# Editing a minibinder against a DUF1841 protein

The target is a DUF1841 domain-containing protein from Myxococcota.

Target sequence: MTIKDYDVANPPSPEDWLAMDEGARIEAVREAHERTRSPTGQNAIAHATIHVIVESRLAEGHTAVVSAYDRFRAAGIDRHTTIHALASVVTRHIMAVLEQQAAFDQDAADRDFETLDPAAFRRKR

Starting binder sequence: SLLRRYFTPEDLREIRAGLAEIRRYLDDPAARERGEPPPLSPRVRELLKRAVLKGLFEFVPGGEEKLAAYMAAEAAAQ

In silico complex, binder last:
Amino acid sequence: MTIKDYDVANPPSPEDWLAMDEGARIEAVREAHERTRSPTGQNAIAHATIHVIVESRLAEGHTAVVSAYDRFRAAGIDRHTTIHALASVVTRHIMAVLEQQAAFDQDAADRDFETLDPAAFRRKR
Amino acid sequence: SLLRRYFTPEDLREIRAGLAEIRRYLDDPAARERGEPPPLSPRVRELLKRAVLKGLFEFVPGGEEKLAAYMAAEAAAQ
């Protein structure tokens, strides 16, 4: 699978993902999102970076992230929404780091992954 | 407030570098175990706060509407 083929619904294998350069991962995600995004493109870098963090944690087998992912998928949440829900947890903890000049609290983030509620992310319509 | 909707080319370079630094920091458990924050300048921290804040709204249901409301309120406060 090539970088130009990235599709959030049909991602590359963990091995193929982890073999890609990080910049290539970010660009592939940016390009996939540009087709559906508004022209404020300046937010796309942060969005793509956090999206990549989640995909990379899944590919690495990070227990709390994988468990939350599986729980969302079992609840019938589409993959893109699932990735965004996981990204929301990462984003909140990055914001805390930036606002407080504090270390990233992985234990707190993992607890938030474990309690993330699929029902809150179910799309209406 | 149009200036707040657009990052300059310099801002975008700094945001990209800052996000890469956040990524490296998140991959380094030793720094986090020592309680160290990521090594970001005050200017880069403020740029990242704004860039990441917009991303926060984009990840949740109804977030596009919430972001639009936030941006409108921010523009009005200018």

All structures and binding outcomes here come from computation, not from measurement.

## Step 1

As a result of editing binder Tyr25 to Ala, Arg32 to Phe and Leu40 to Tyr, much predicted affinity is lost relative to the parent, the best design so far. The variant cannot be placed reliably on the target. In the parent, Tyr25 and Arg32 rest against target Phe104, and Tyr25 hydrogen-bonds to its backbone. Alanine has neither ring nor hydroxyl, which may explain part of the loss.

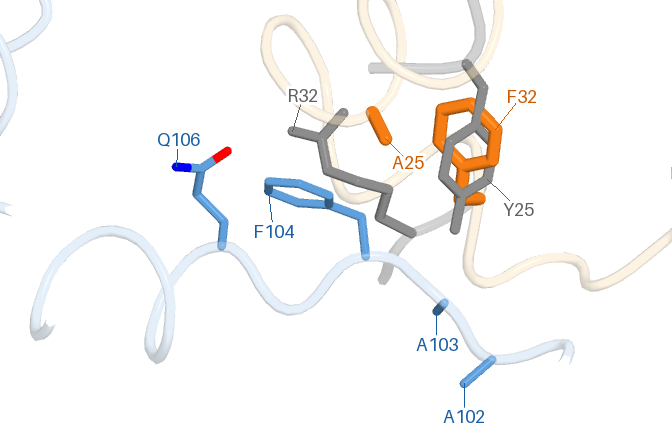
Tyr25 to Ala and Arg32 to Phe, overlaid on the parent's pose near target Phe104, with old side chains gray, new ones orange and target residues blue. Only one of the repeated predictions is pictured each time, with dashes for its possible hydrogen bonds; the text follows the consensus of the predictions, so the two can differ.

## Step 2

Editing Tyr25 to Phe, Val52 to Leu and Leu53 to Glu is predicted to reduce affinity compared with the parent. Phe25 still meets target Phe104 but, lacking the hydroxyl, loses the hydrogen bond. Leu52 trades target Leu98 for Ile50, and Glu53 puts a charge against nonpolar target Met95. Any of these could outweigh a new salt bridge from binder Lys49 to target Glu99.

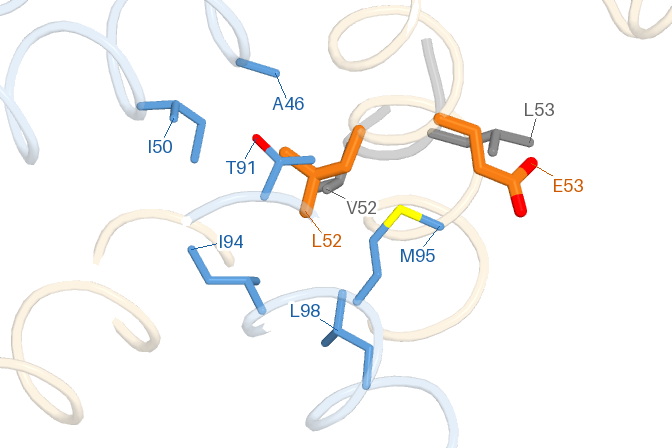
Val52 to Leu and Leu53 to Glu, near target Ile50, Ile94, Met95 and Leu98.

## Step 3

Per the model, editing Arg5 to Leu and Ile22 to Thr probably impairs recognition severely. No dependable complex emerges. The parent's Arg5 only grazes target Gln42, whereas its Ile22 sits against target Ile94. A smaller, polar threonine plausibly suits that hydrophobic neighbor poorly.

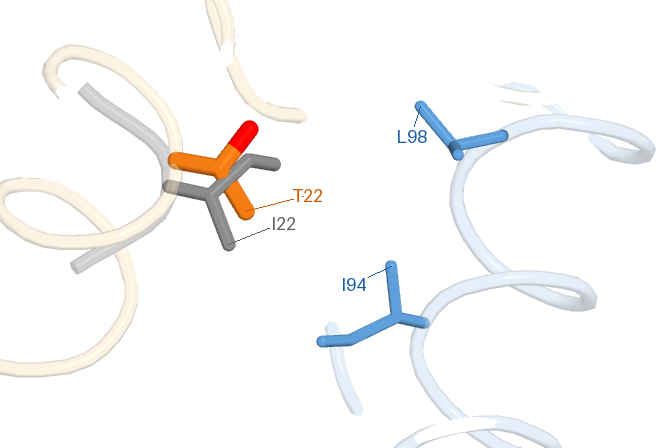
Ile22 to Thr, near target Ile94 and Leu98.

## Step 4

In this binder, editing Arg23 to Leu, Leu40 to Asn and Lys49 to Glu sharply reduces predicted binding. The variant's placement is uncertain, so only the old contacts offer clues. Leucine cannot keep Arg23's salt bridge to target Glu22, and Glu49 would bring a negative charge close to target Glu99.

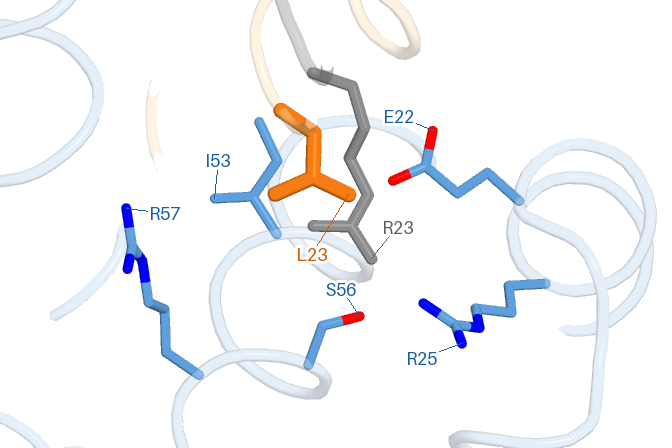
Arg23 to Leu, near target Glu22, Arg25 and Ile53.

## Step 5

As a result of editing Tyr6 to Trp and Ala51 to Gly, predicted affinity is lost. The backbone hydrogen bond from Tyr6 to target Gln42 disappears, and tryptophan finds no lasting partner. Gly51 skims target Asn43 and Ala46 as alanine does, but its flexibility may weaken the binder's third helix.

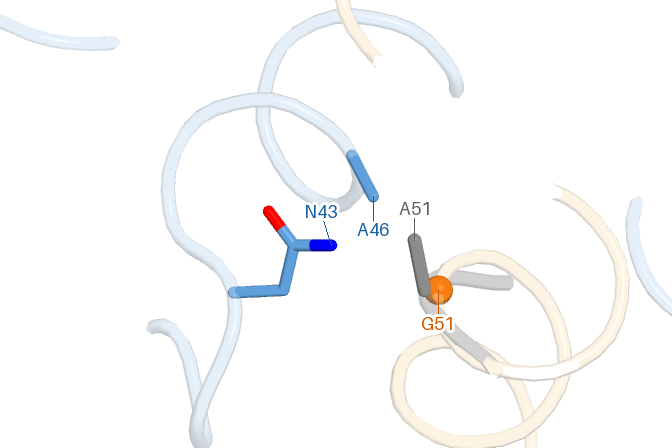
Ala51 to Gly, near target Asn43 and Ala46.

## Step 6

Editing Val52 to Phe and Lys54 to Asp is predicted to roughly preserve affinity, and the parent stays. Phe52 keeps target Ile94, Met95 and Leu98 and adds Ile50, while Asp54, unlike the lysine, hydrogen-bonds to the backbone of target Gln42. However, binder Ile22 leaves target Ile94, and binder Glu58 loses its hydrogen bond to target His47. Gains and losses may cancel.

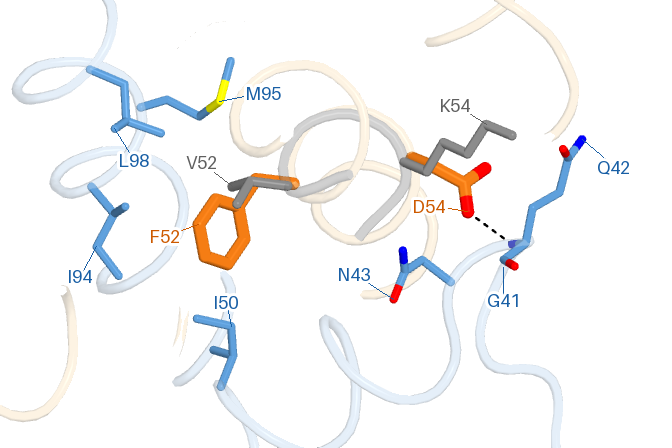
Val52 to Phe and Lys54 to Asp, near target Gln42, Ile50, Ile94 and Met95.

## Step 7

Per the model, editing Ala51 to Leu and Leu53 to Ala probably impairs recognition greatly. Both positions nevertheless make firmer contact than before, Leu51 with target Asn43 and Ala46, and Ala53 with target Met95. Meanwhile binder Arg16 comes away from target Ile45. Bulk at position 51 may shift the binder, but the contacts do not clearly explain so large a drop.

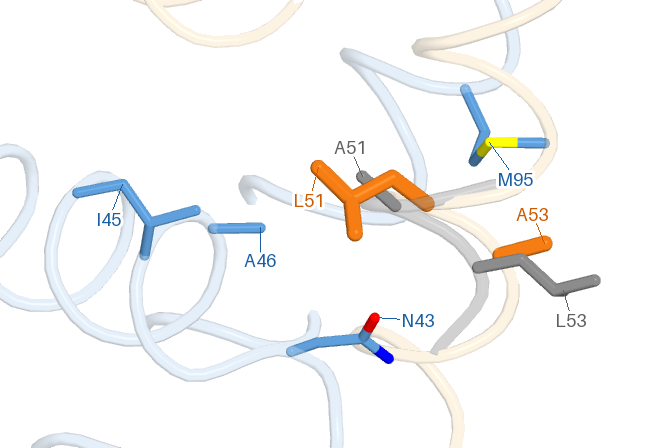
Ala51 to Leu and Leu53 to Ala, near target Asn43, Ile45, Ala46 and Met95.

## Step 8

In this binder, editing Glu21 to Lys, Lys54 to Asn and Val60 to Ile boosts predicted binding, and the variant becomes the parent. Position 21 stays off the target. Asn54 gains contact with target Asn43, a compatible polar neighbor, and Ile60 lies against target Thr91, where valine meets target Phe121 instead.

Target His47 now hydrogen-bonds with the backbone of binder Gly55 in place of binder Glu58, while binder Val52 loosens from target Ile94 and Leu98. The benefit may come from this reseating, and cannot be assigned to one edit.

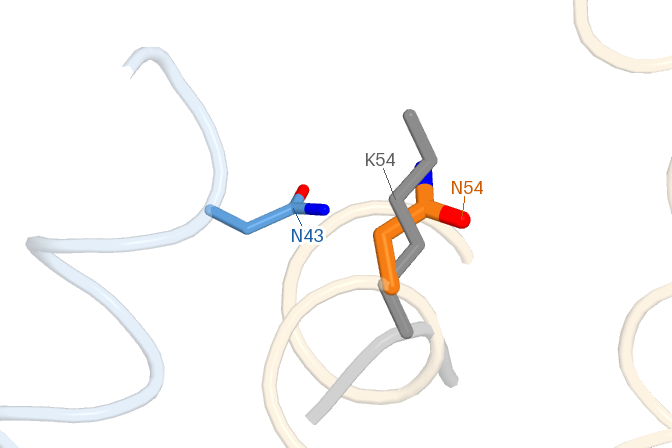
Lys54 to Asn, beside target Asn43.

## Step 9

As a result of editing Leu19 to Ala and Ile60 to Val, much predicted affinity is lost. No reliable binding arrangement is found. Val60 merely restores a residue that the starting design tolerates, so suspicion falls on position 19. Leucine there spans target Ile45, Ala46 and Thr49, a surface that alanine's methyl group is unlikely to cover.

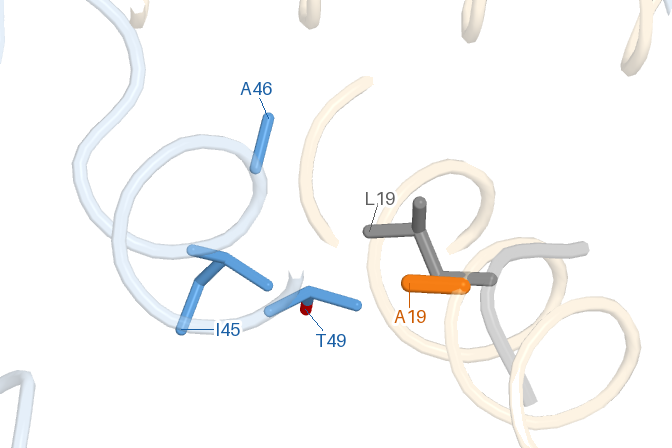
Leu19 to Ala, near target Ile45, Ala46 and Thr49.

## Step 10

Editing Leu12 to Met, Glu36 to Lys and Val52 to Ala is predicted to reduce affinity steeply compared with the parent. Met12 newly reaches target Ile45, and position 36 still only brushes target Ala103. Ala52 keeps just a trace of valine's contact with target Met95, and binder Asn54 parts from target Asn43. Lost hydrophobic packing at position 52 is a plausible cause.

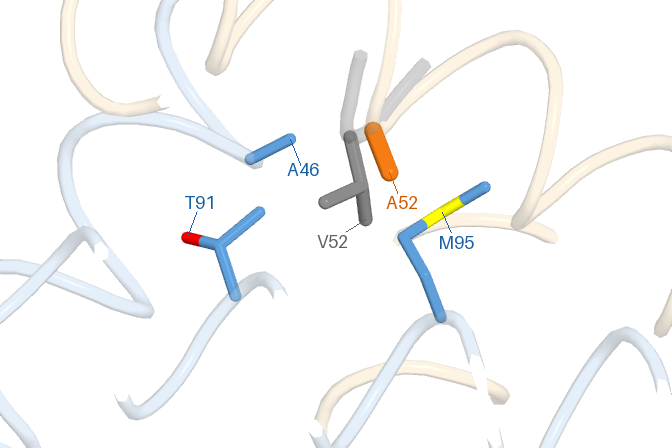
Val52 to Ala, near target Ala46, Thr91 and Met95.

## Step 11

Per the model, editing Leu53 to Phe and Gly55 to Ala probably enhances recognition, and both edits pass into the new parent. Phe53 keeps leucine's contact with target Met95, and aromatic rings generally pair well with methionine sulfur. Ala55 gives up glycine's backbone hydrogen bond to target His47 and sits lightly among target Asn43, Ala46, His47 and Ile50.

Binder Val52 regains target Ile94 and Leu98, although binder Asn54 leaves target Asn43. Alanine may steady the helix while phenylalanine improves packing, but neither is tested alone.

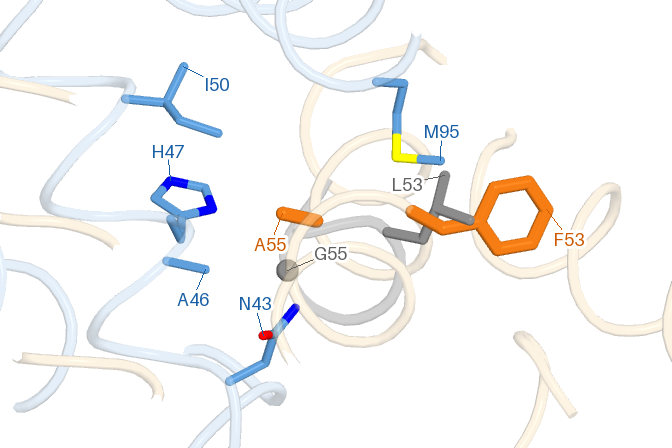
Gly55 to Ala and Leu53 to Phe, near target Ala46, His47, Ile50 and Met95.

## Step 12

In this binder, editing Pro9 to Glu, Asp11 to Glu and Lys49 to Gln hardly alters predicted binding, so the parent is retained. Positions 9 and 11 have no persistent target partner before or after. Gln49 lets go of target Glu99 but stays against Leu98, suggesting that the Glu99 contact is dispensable.

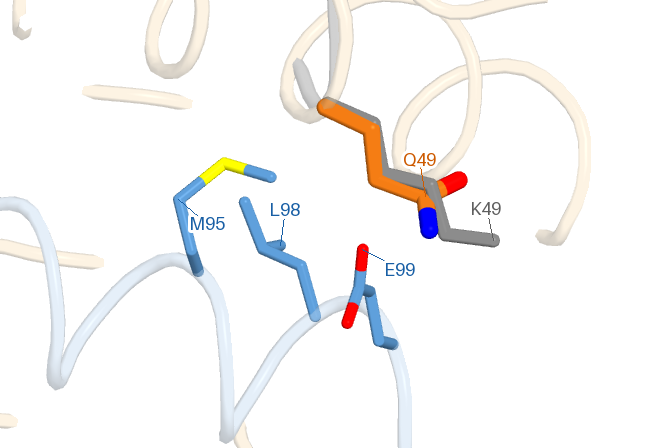
Lys49 to Gln, near target Met95, Leu98 and Glu99.

## Step 13

As a result of editing Ile22 to Val, Arg32 to Leu and Glu36 to Val, predicted affinity is neither clearly gained nor lost, and the edits are dropped. Val22 still reaches target Ile94. Valine resembles the threonine of step 3 in size, hinting that nonpolar character matters here. Leu32 retains little of arginine's contact with target Phe104, and position 36 remains marginal at target Ala103.

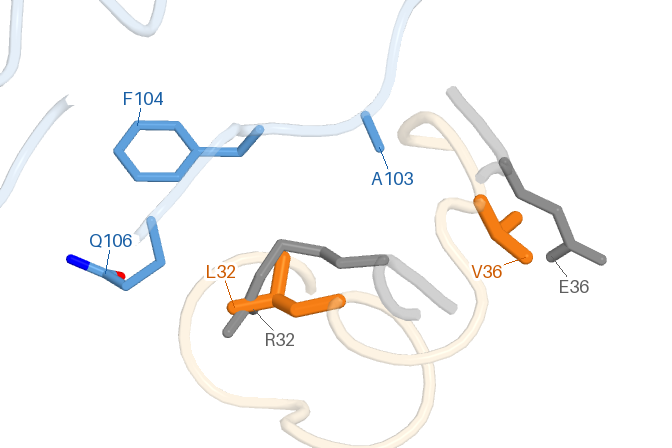
Arg32 to Leu and Glu36 to Val, near target Ala103, Phe104 and Gln106.

## Step 14

Editing Arg16 to Asn, Leu40 to Asp and Leu48 to Gln is predicted to reduce affinity drastically. The model cannot settle on a complex. In the parent, Arg16 forms a salt bridge with target Glu27 and lies along Ile45, while binder Leu48 and, faintly, Leu40 meet target Leu98. The edits remove that positive charge and make both leucine positions polar, so either site could be responsible.

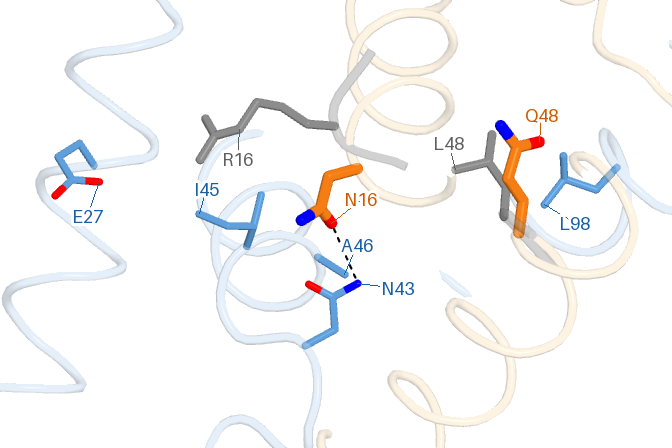
Arg16 to Asn and Leu48 to Gln, near target Glu27, Ile45 and Leu98.

## Step 15

Per the model, editing Arg16 to Glu, Leu19 to Lys and Ala55 to Val probably impairs recognition severely. Glu16 loses the salt bridge to target Glu27 and most contact with Ile45. Lys19 keeps target Ile45 but not Ala46 or Thr49, while Val55 presses closer to target Ala46 and His47. A reversed charge at position 16 and a new charge on a largely nonpolar patch are both likely costs.

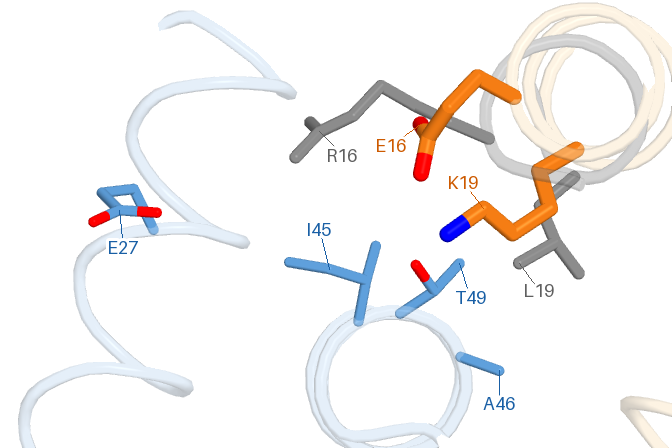
Leu19 to Lys and Arg16 to Glu, near target Glu27, Ile45, Ala46 and Thr49.

## Step 16

In this binder, editing Pro29 to Ala and Lys49 to Gln does not appreciably alter predicted binding, and neither edit is kept. Position 29 stays clear of the target with either residue. Gln49 again holds target Leu98 while releasing Glu99, apparently at little cost.

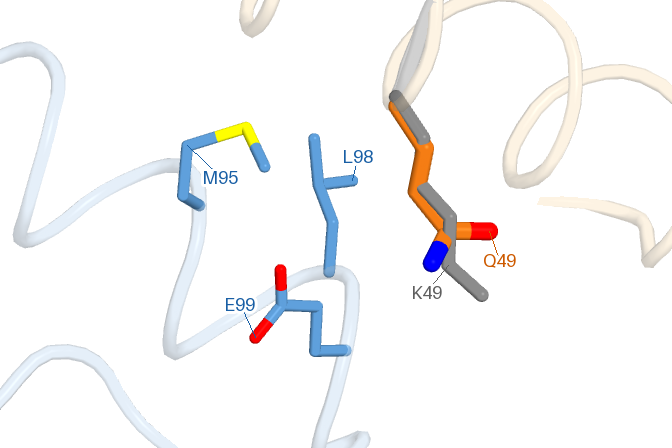
Lys49 to Gln, with target Met95, Leu98 and Glu99.

## Step 17

As a result of editing Asp11 to Glu and Lys49 to Gln, predicted affinity stays about level, and the parent stands. Position 11 remains outside the interface. Gln49 rests on target Leu98 and this time also hydrogen-bonds to its backbone. An added hydrogen bond need not help, since polar groups must give up water to form it.

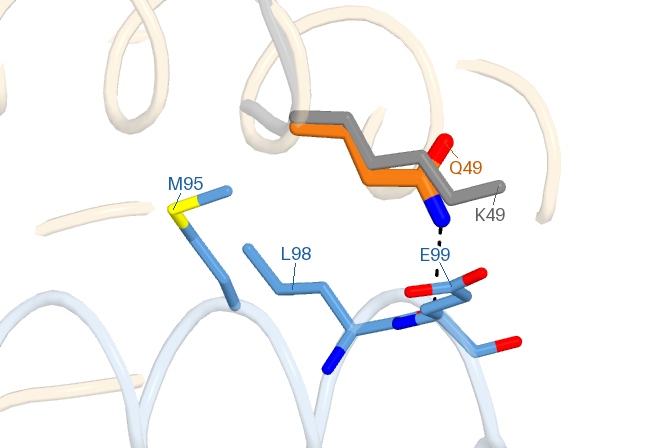
Lys49 to Gln, beside target Met95, Leu98 and Glu99.

## Step 18

Editing Leu12 to Met, Val52 to Ile and Pro61 to Phe is predicted to reduce affinity compared with the parent. Position 12 remains peripheral. Ile52 keeps target Met95 but exchanges Ile94 and Leu98 for Ile50, and Phe61 loses proline's contact with target Phe121. Binder Glu58 also loses its hydrogen bond to target His47. Removing a rigid proline may disturb the loop, though the shift at position 52 could matter as much.

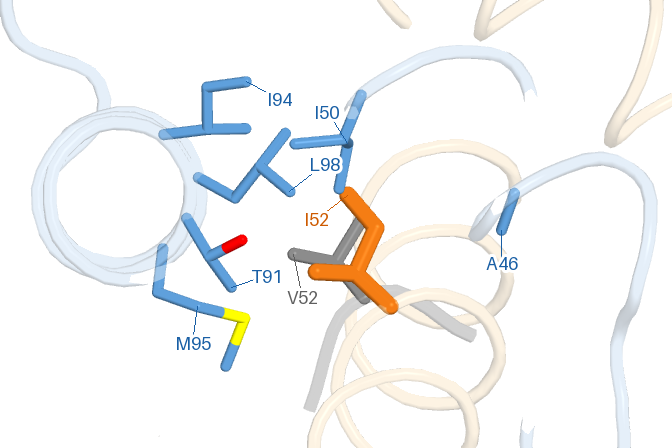
Val52 to Ile, near target Ile50, Ile94, Met95 and Leu98.

## Step 19

Per the model, editing Pro39 to Arg and Lys49 to Gln probably leaves recognition intact, and the parent is unchanged. Neither residue at position 39 engages the target. Gln49 once more keeps target Leu98 without Glu99, which suggests that this position needs no positive charge.

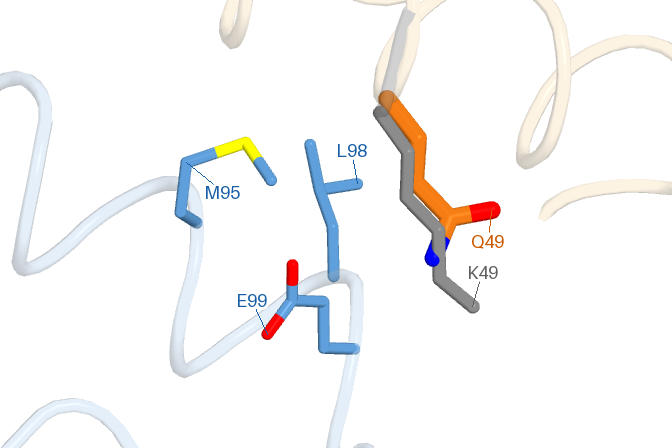
Lys49 to Gln, alongside target Met95, Leu98 and Glu99.

## What the target wants

The best design overall comes from step 11. It carries Glu21 to Lys, Lys54 to Asn and Val60 to Ile from step 8, together with Leu53 to Phe and Gly55 to Ala, and its interface is predicted with confidence.

Final binder sequence: SLLRRYFTPEDLREIRAGLAKIRRYLDDPAARERGEPPPLSPRVRELLKRAVFNALFEFIPGGEEKLAAYMAAEAAAQ

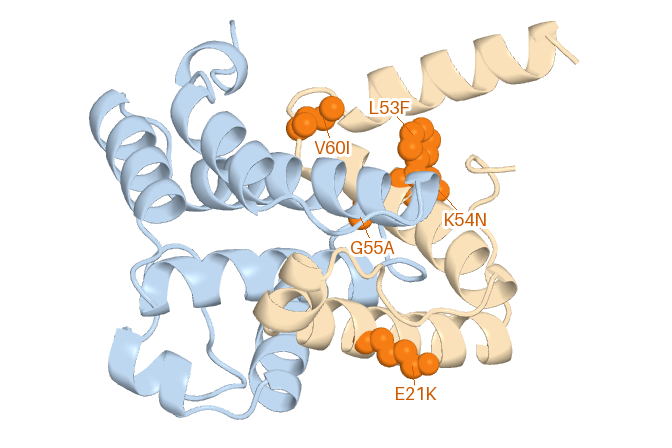
The final complex, with the target pale blue, the binder pale orange and side chains that differ from the start as orange spheres.

Because edits come in groups, preferences at single positions are inferences. On the binder's first helix, the predictions favor leucine at 19 against target Ile45, Ala46 and Thr49, a nonpolar residue at 22 against target Ile94, and tyrosine at 25 for both packing and hydrogen bonding at target Phe104. Binder Arg16, Arg23 and Asp27 supply complementary charges for target Glu22, Glu27 and Arg57, with Arg16 meeting Glu27 and Arg23 meeting Glu22.

On the third helix, they favor hydrophobic Leu48, Val52 and Phe53 over the patch formed by target Ile94, Met95 and Leu98, with alanine at binder positions 51 and 55. Position 52 also accepts phenylalanine in one combination, and position 49 accepts glutamine. Binder Glu58 and Phe59 engage the region of target His47 and His84 but are never edited, and binder Pro61 meets target Phe121.

The predictions argue against shrinking binder positions 19, 25 or 52 to alanine, adding bulk at 51, removing the positive charges at 16 and 23, and placing polar or charged side chains at the hydrophobic positions 19, 22, 48 and 53.